User: How can a small helical binder grip a site where greasy aromatic side chains mix with charged groups and backbone that needs hydrogen-bond partners? The target is a DUF2147 domain-containing protein from Sphingobacteriaceae.

Target: MNATVITLFLCLFTSQTKIVEPKTPANLILGKWMSTQKNLIVEVYREDNEFRAKVFWFSDKDNTSKPMASRTDWRNPDENLRKRKLLGMDILKDLQYNSESKRWEDGLIYDPVSGREWSSVAYFDDQGNLKVKGYWHFEFISKTLTFSKIGS

Starting binder: SDLDWIMAQFRQVLEENKGSKERQVAAAEQFRRNVDEDYQFYLNYGDSTEEKINHLKAALAELDKEVAKVKQ

Co-folded model of the target and the binder:
């Protein structure tokens, strides 16, 4: 029996320790972003070859006595999803970086207030702020959310 | 303008379906519905301005005329 075969097998198991996200234009979107109204923080992350964003924090300062952690996606059209918490819920998914346009495109944004899902695209403005645009059929007929990076 | 852009897209939809009046009618009607749905989205959820609302209303009125021509 050749000891080289056993050694290679063990080395493969022990050498797969860490994957560092490369510093590419596509990865500039990663991290935590606060809305300009300062009432929402999202965390942009990468999973399964796509970019997603989840609710990290939102303001619960309104007329209700419901704290942030207890609020649910109760307007969702799928009754199986209505009990899920807003905190930690994905609101952006399917985003793909396009190096020609320098945008994250072909995404979906979910709005828990309306219970509706829209097409989305994300890009940076000249100030380095993250713009997230929601639209149905035509991108120029849209709503744009603006976020600034948290930390550094 | 928004009107010019919308009408250019409409003409492209018709060109892509030339050779079949039935396909052109269906595509024209769907395009009009898409513009109307996006207009309703803009009114309800967008950062709407009176100027853009008026431009979109004018586009919908023009599309009504053009769809009618396609159906004749």
């Amino acid at each position: 029996m050749n000891a080289t075969v056993i050694t290679l097998f063990l080395c493969l198991f022990t050498s797969q320790t860490k994957i560092v996200e490369p510093k590419t234009p596509a990865n500039l979107i990663l991290g935590k972003w606060m809305s300009t109204q300062k009432n929402l923080i999202v965390e942009v992350y990468r999973e399964d070859n796509e970019f997603r964003a989840k609710v990290f924090w939102f303001s619960d300062k309104d007329n209700t006595s419901k704290p942030m952690a207890s609020r649910t996606d109760w307007r969702n059209p799928d009754e199986n999803l209505r009990k899920r918490k807003l905190l930690g819920m994905d609101i952006l998914k399917d985003l793909q970086y396009n190096s020609e346009s320098k945008r994250w495109e072909d995404g979906l944004i979910y709005d828990p207030v309306s219970g509706r899902e829209w097409s989305s695209v994300a890009y940076f403005d000249d100030q380095g702020n993250l713009k997230v645009k929601g639209y149905w059929h035509f991108e120029f007929i849209s709503k744009t959310l603006t976020f600034s990076k948290i930390g550094s | 303008s928004d009107l010019d852009w919308i009408m250019a897209q409409f003409r492209q939809v018709l060109e892509e379906n030339k050779g079949s009046k039935e396909r052109q009618v269906a595509a024209a009607e769907q395009f009009r519905r898409n513009v109307d749905e996006d207009y309703q989205f803009y009114l309800n959820y967008g950062d709407s301005t009176e100027e853009k609302i008026n431009h979109l209303k004018a586009a919908l009125a023009e599309l009504d005329k053009e769809v009618a021509k396609v159906k004749q």

Model: It has to cover nonpolar surface while compensating the polar groups it shields from water. All structures and effects discussed here are predictions from models, with no experimental test behind them.

User: With the starting binder as the reference, what does Trp5Gln do?

Model: Predicted affinity increases, and this design becomes the reference. In helix 1, glutamine touches target Phe140 as tryptophan does. Binder Gln9 gains contact with target Phe138, while binder Asn34 loses its hydrogen bond to target His137. The smaller residue may let the helix settle differently.

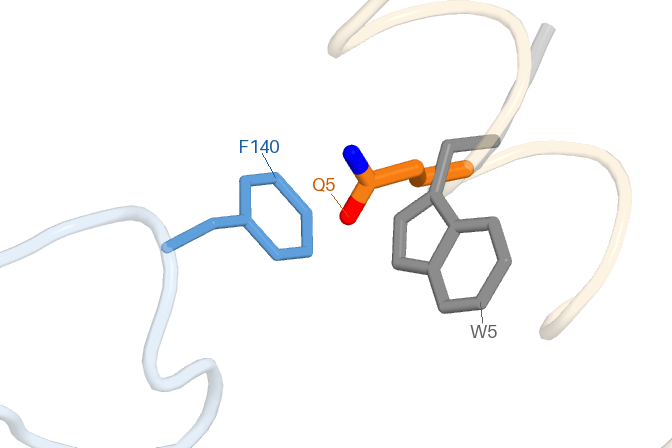
Trp5Gln beside target Phe140, with the old side chain gray, the new one orange and the target blue. Each close-up shows one of several predicted models, with close polar atoms joined by dashes; a bond that most other predictions lack is treated as absent in the text.

User: What about Leu56Phe in helix 3?

Model: It is predicted to be damaging. Either side chain meets target Ile141, but binder Lys52 loses its hydrogen bond to the backbone of target Phe140, perhaps because the ring shifts the fit.

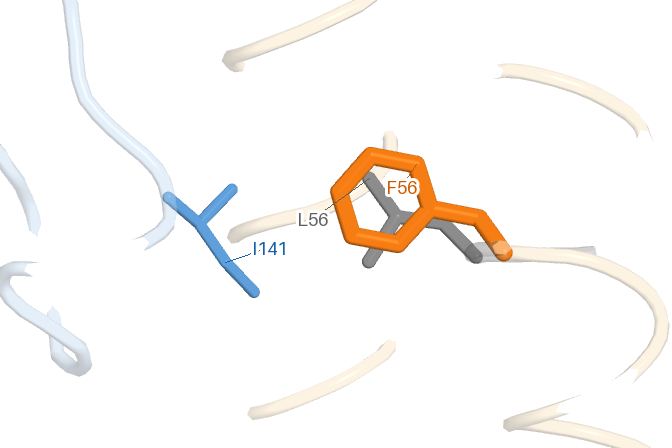
Leu56Phe beside target Ile141.

User: And Asp38Asn in helix 2?

Model: Predicted affinity decreases sharply. The aspartate nestles among target Trp136, His137, Phe138 and Ile141, hydrogen-bonding to the His137 side chain and the backbone of His137 and Phe138. With asparagine, no reliable binding arrangement emerges. Their shapes are similar, so this loop probably needs the charged carboxylate as an acceptor.

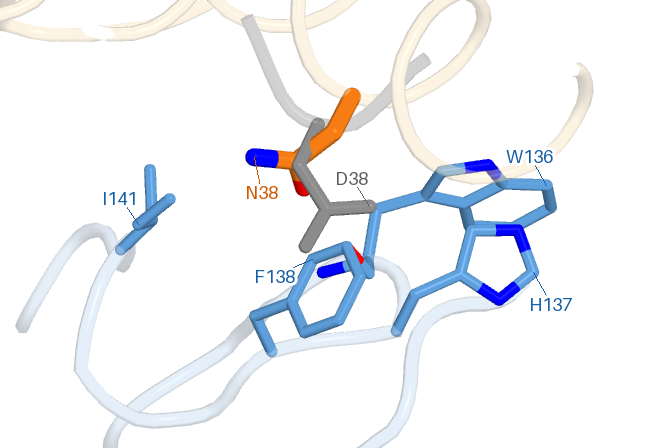
Asp38Asn with target Trp136, His137, Phe138 and Ile141.

User: How does Asp38Pro compare with the reference?

Model: It is predicted to be severely damaging, and the binder's placement becomes uncertain. Proline cannot reproduce the aspartate's hydrogen bonds and may also distort the helix.

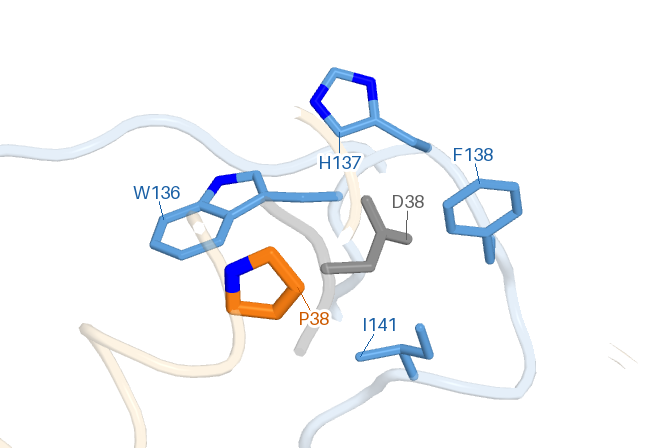
Asp38Pro with target Trp136, His137, Phe138 and Ile141.

User: What happens with Asp47Leu, in the loop after helix 2?

Model: There is a large decrease in predicted affinity. Binder Asp47 lies against target Lys143 and hydrogen-bonds to the backbone of target Ser142 and Thr144. The leucine design has no dependable docked structure, but losing a polar side chain plausibly unsettles this loop.

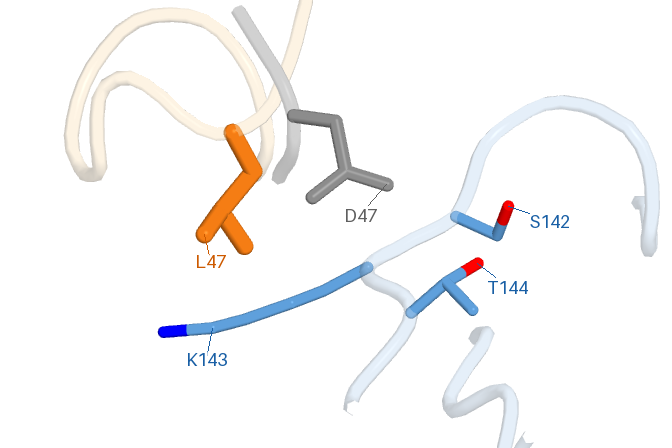
Asp47Leu laid onto the reference pose, with target Ser142, Lys143 and Thr144.

User: Suppose Asn34His and Asp38Asn come together?

Model: The pair is predicted to be highly damaging. In the reference, both binder residues touch target His137; the variant cannot be placed reliably. Asp38Asn does comparable harm alone, so the histidine's own effect is unclear.

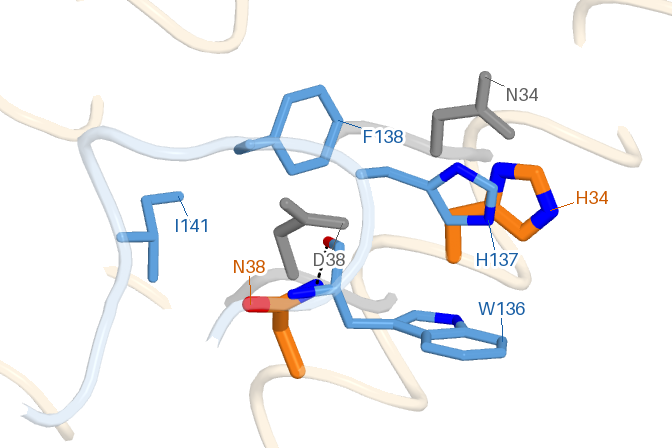
Asn34His and Asp38Asn with target Trp136, His137, Phe138 and Ile141.

User: What does Tyr45Phe do, near the end of helix 2?

Model: It is tolerated, with predicted affinity about unchanged, so the reference keeps tyrosine. The ring trades target Ser114 and Trp118 for Lys143, which also forms a salt bridge with binder Asp47. These gains and losses may cancel.

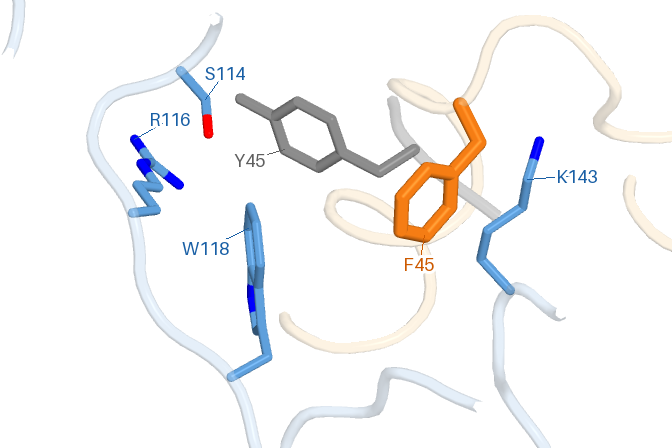
Tyr45Phe with target Ser114, Arg116, Trp118 and Lys143.

User: And His55Gln in helix 3?

Model: This substitution is predicted to be advantageous and joins Gln5 in the reference. Neither residue makes lasting contact with the target, so the contacts do not explain the gain.

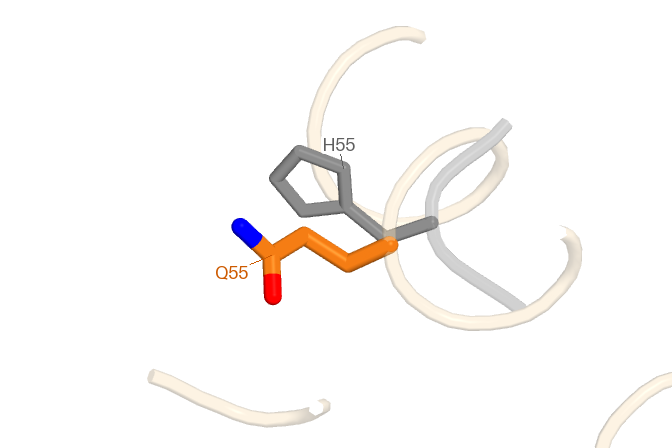
His55Gln, with no target residue near enough to draw.

User: How about Gln5Tyr with Glu37Asp?

Model: The pair is predicted to be tolerated, with no clear change, and the reference stays. Tyrosine keeps the contact with target Phe140. In helix 2, aspartate touches target Trp136 as well as the glutamate's partner, His137. Each substitution could be neutral, or they could offset each other.

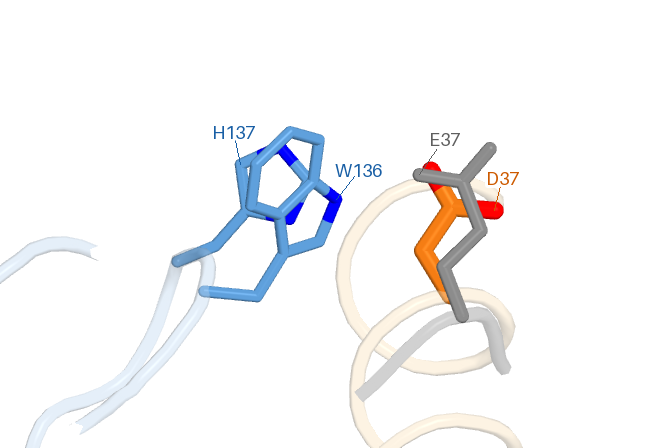
Glu37Asp with target Trp136 and His137.

User: What follows from Ser1Asn plus Lys52Thr?

Model: Predicted affinity decreases. Binder position 1 has no stable target partner either way, while threonine loses the lysine's hydrogen bond to the backbone of target Phe140. Binder Ile6, Gln9 and Asn34 gain contacts, but Asp38 loses its bond to the target Phe138 backbone and its packing against Trp136 and Ile141. That loosening may be the cost, though neither substitution is isolated.

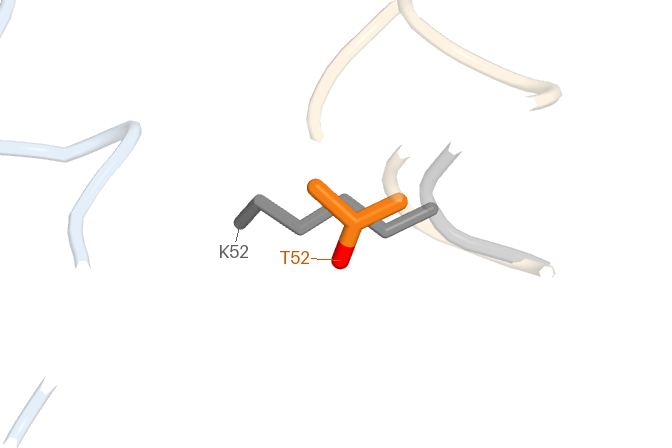
Lys52Thr, with the old binder laid onto the new pose and no target residue near enough to draw.

User: What does Leu56Phe do now that Gln55 is present?

Model: It is predicted to be strongly damaging. Both side chains rest on target Ile141, and the contacts offer no explanation for the drop.

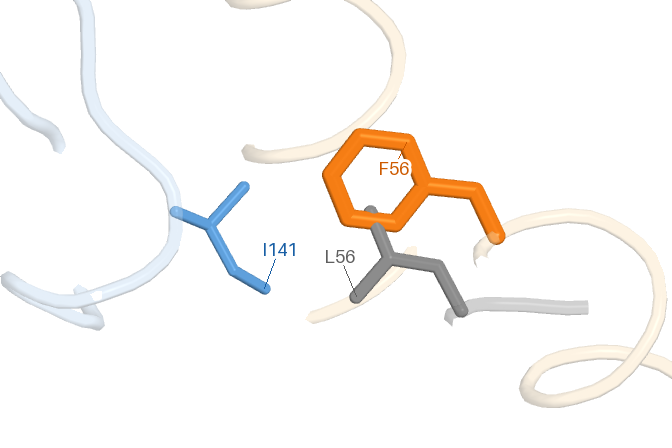
Leu56Phe next to target Ile141.

User: And the reversal Gln5Trp?

Model: Predicted affinity decreases, so glutamine stays. Tryptophan reaches target Phe138 in addition to Phe140, yet the wider contact brings no advantage, in agreement with the earlier comparison of these residues.

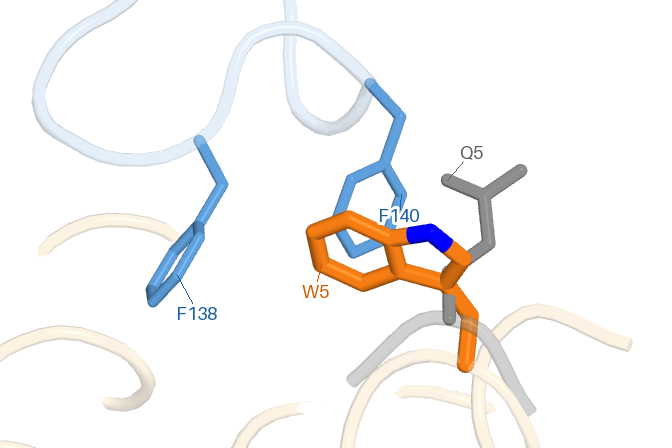
Gln5Trp with target Phe138 and Phe140.

User: What about Phe41Gly in helix 2?

Model: That is predicted to be damaging. The ring covers target Trp118, Gly134, Tyr135 and Ser142, whereas glycine only grazes Trp118 and Trp136. New contacts from binder Asn34 and Glu37 apparently cannot replace that buried surface, and glycine may also weaken the helix.

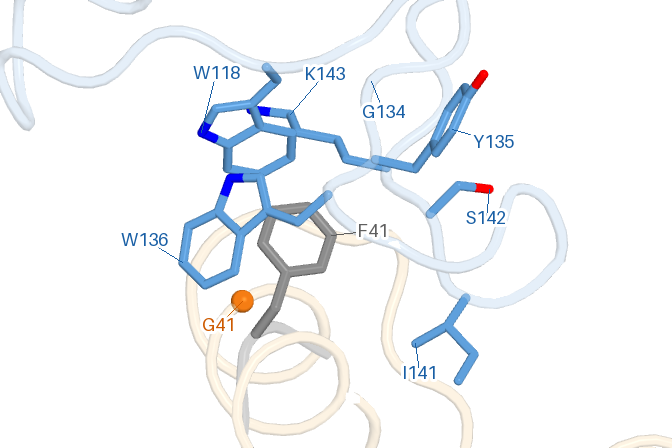
Phe41Gly with target Trp118, Gly134, Tyr135, Trp136, Ile141, Ser142 and Lys143.

User: How does a design with Lys52Gln and Leu56Ile fare?

Model: Its predicted affinity decreases. Isoleucine still meets target Ile141, but glutamine lacks the lysine's hydrogen bond to the target Phe140 backbone. That loss is a plausible cause, although isoleucine's different branching could contribute.

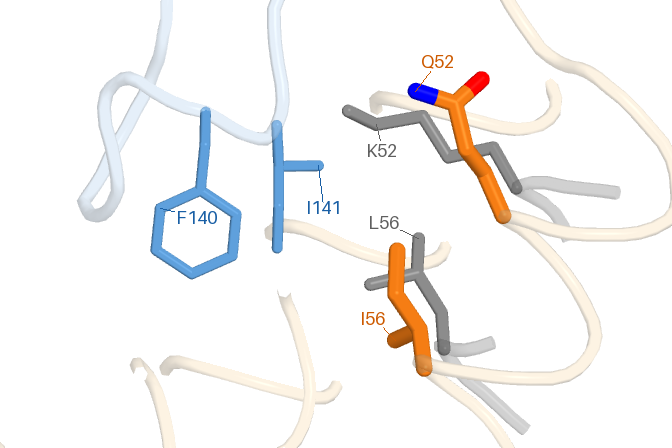
Lys52Gln and Leu56Ile with target Phe140 and Ile141.

User: And Ser48Pro together with Leu56Phe?

Model: Predicted affinity increases greatly, and both enter the reference. Binder loop position 48 has no persistent target contact before or after, and position 56 stays against target Ile141. Binder Glu37 and Phe41 now touch target Trp136, and Glu37 swaps packing for a hydrogen bond with target His137. Binder Asp38 gives up Trp136 and its bond to the His137 side chain.

Since Leu56Phe alone is damaging, proline may shape the loop so that the ring fits. Without a design carrying only Ser48Pro, it is unclear whether phenylalanine adds anything.

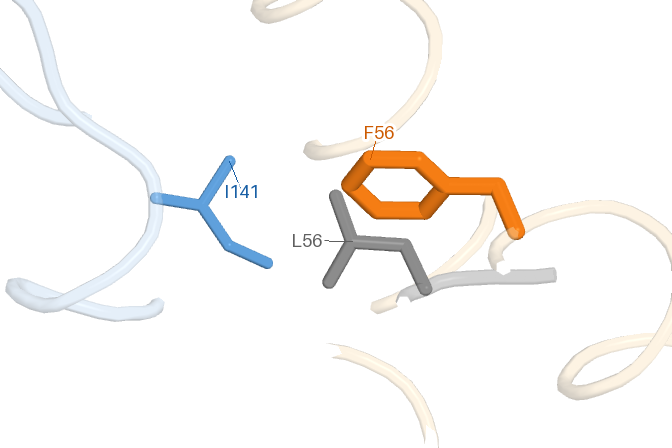
Leu56Phe alongside target Ile141.

User: What do Gln9Lys and Tyr45Asn do together?

Model: They are predicted to be very damaging. In this reference, binder Tyr45 hydrogen-bonds to target Asp111, Ser114 and Trp118 and lies against Lys143. The shorter asparagine retains only Lys143. In helix 1, lysine loses the glutamine's contact with target Phe138, and elsewhere binder Glu37 loses its newly gained interactions.

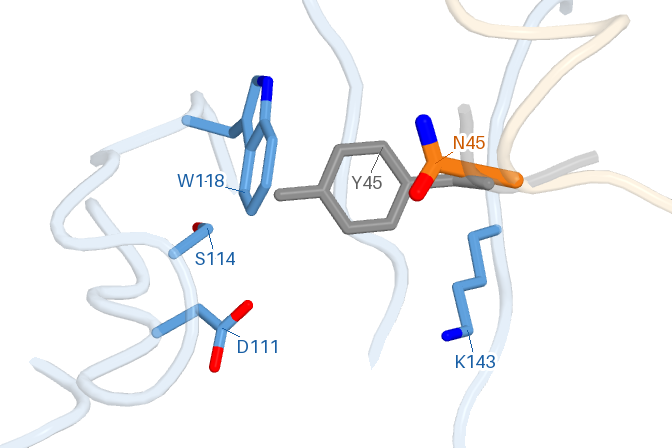
Tyr45Asn with target Asp111, Ser114, Trp118 and Lys143.

User: And Gln9Lys by itself?

Model: Predicted affinity decreases, though less steeply. Lysine touches target Phe140 instead of Phe138, binder Phe41 loses target Trp136, and binder Tyr45 loses its hydrogen bond to target Asp111. The milder outcome suggests that Tyr45Asn adds harm of its own in the pair.

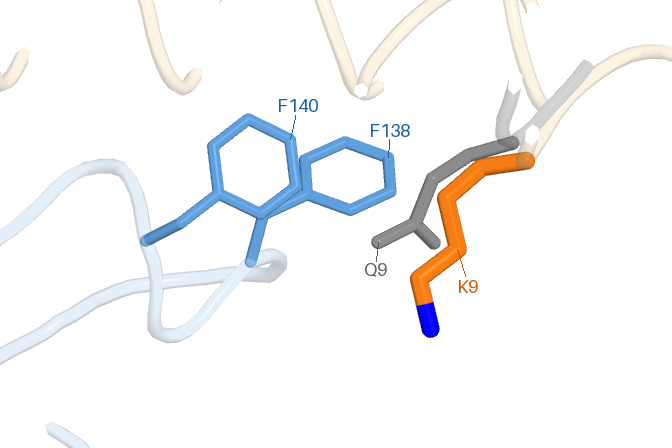
Gln9Lys with target Phe138 and Phe140.

User: Which design comes out best overall?

Model: The one carrying Trp5Gln, Ser48Pro, His55Gln and Leu56Phe. Its interface is modelled with confidence, and its predicted affinity is far above that of the start.

Sequence: SDLDQIMAQFRQVLEENKGSKERQVAAAEQFRRNVDEDYQFYLNYGDPTEEKINQFKAALAELDKEVAKVKQ

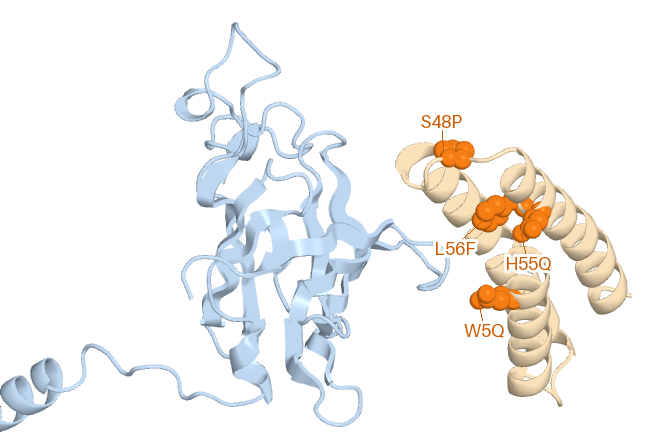
The final complex, with the target pale blue, the binder pale orange and side chains that differ from the start as orange spheres.

User: What does this target want from a binder?

Model: The predictions favor an interface carried by helix 2. There, binder Asp38 offers a carboxylate to the backbone of target His137 and Phe138, and binder Phe41 lays a ring across target Trp118 and Tyr135. Binder position 45 suits an aromatic residue, with tyrosine adding hydrogen bonds in the best design.

Around them, binder Gln9, Phe31 and Val35 cover target Phe138, while binder Gln5 and Ile6 meet target Phe140. The predictions also favor binder Gln55 and keeping Asp47 and probably Lys52, although none holds a steady target contact in the final complex.

They argue against replacing Asp38, even with asparagine, stripping the ring from position 41 or 45, or using Trp5, Lys9 or Leu47. Binder Phe56, against target Ile141, is favored only in company with Pro48.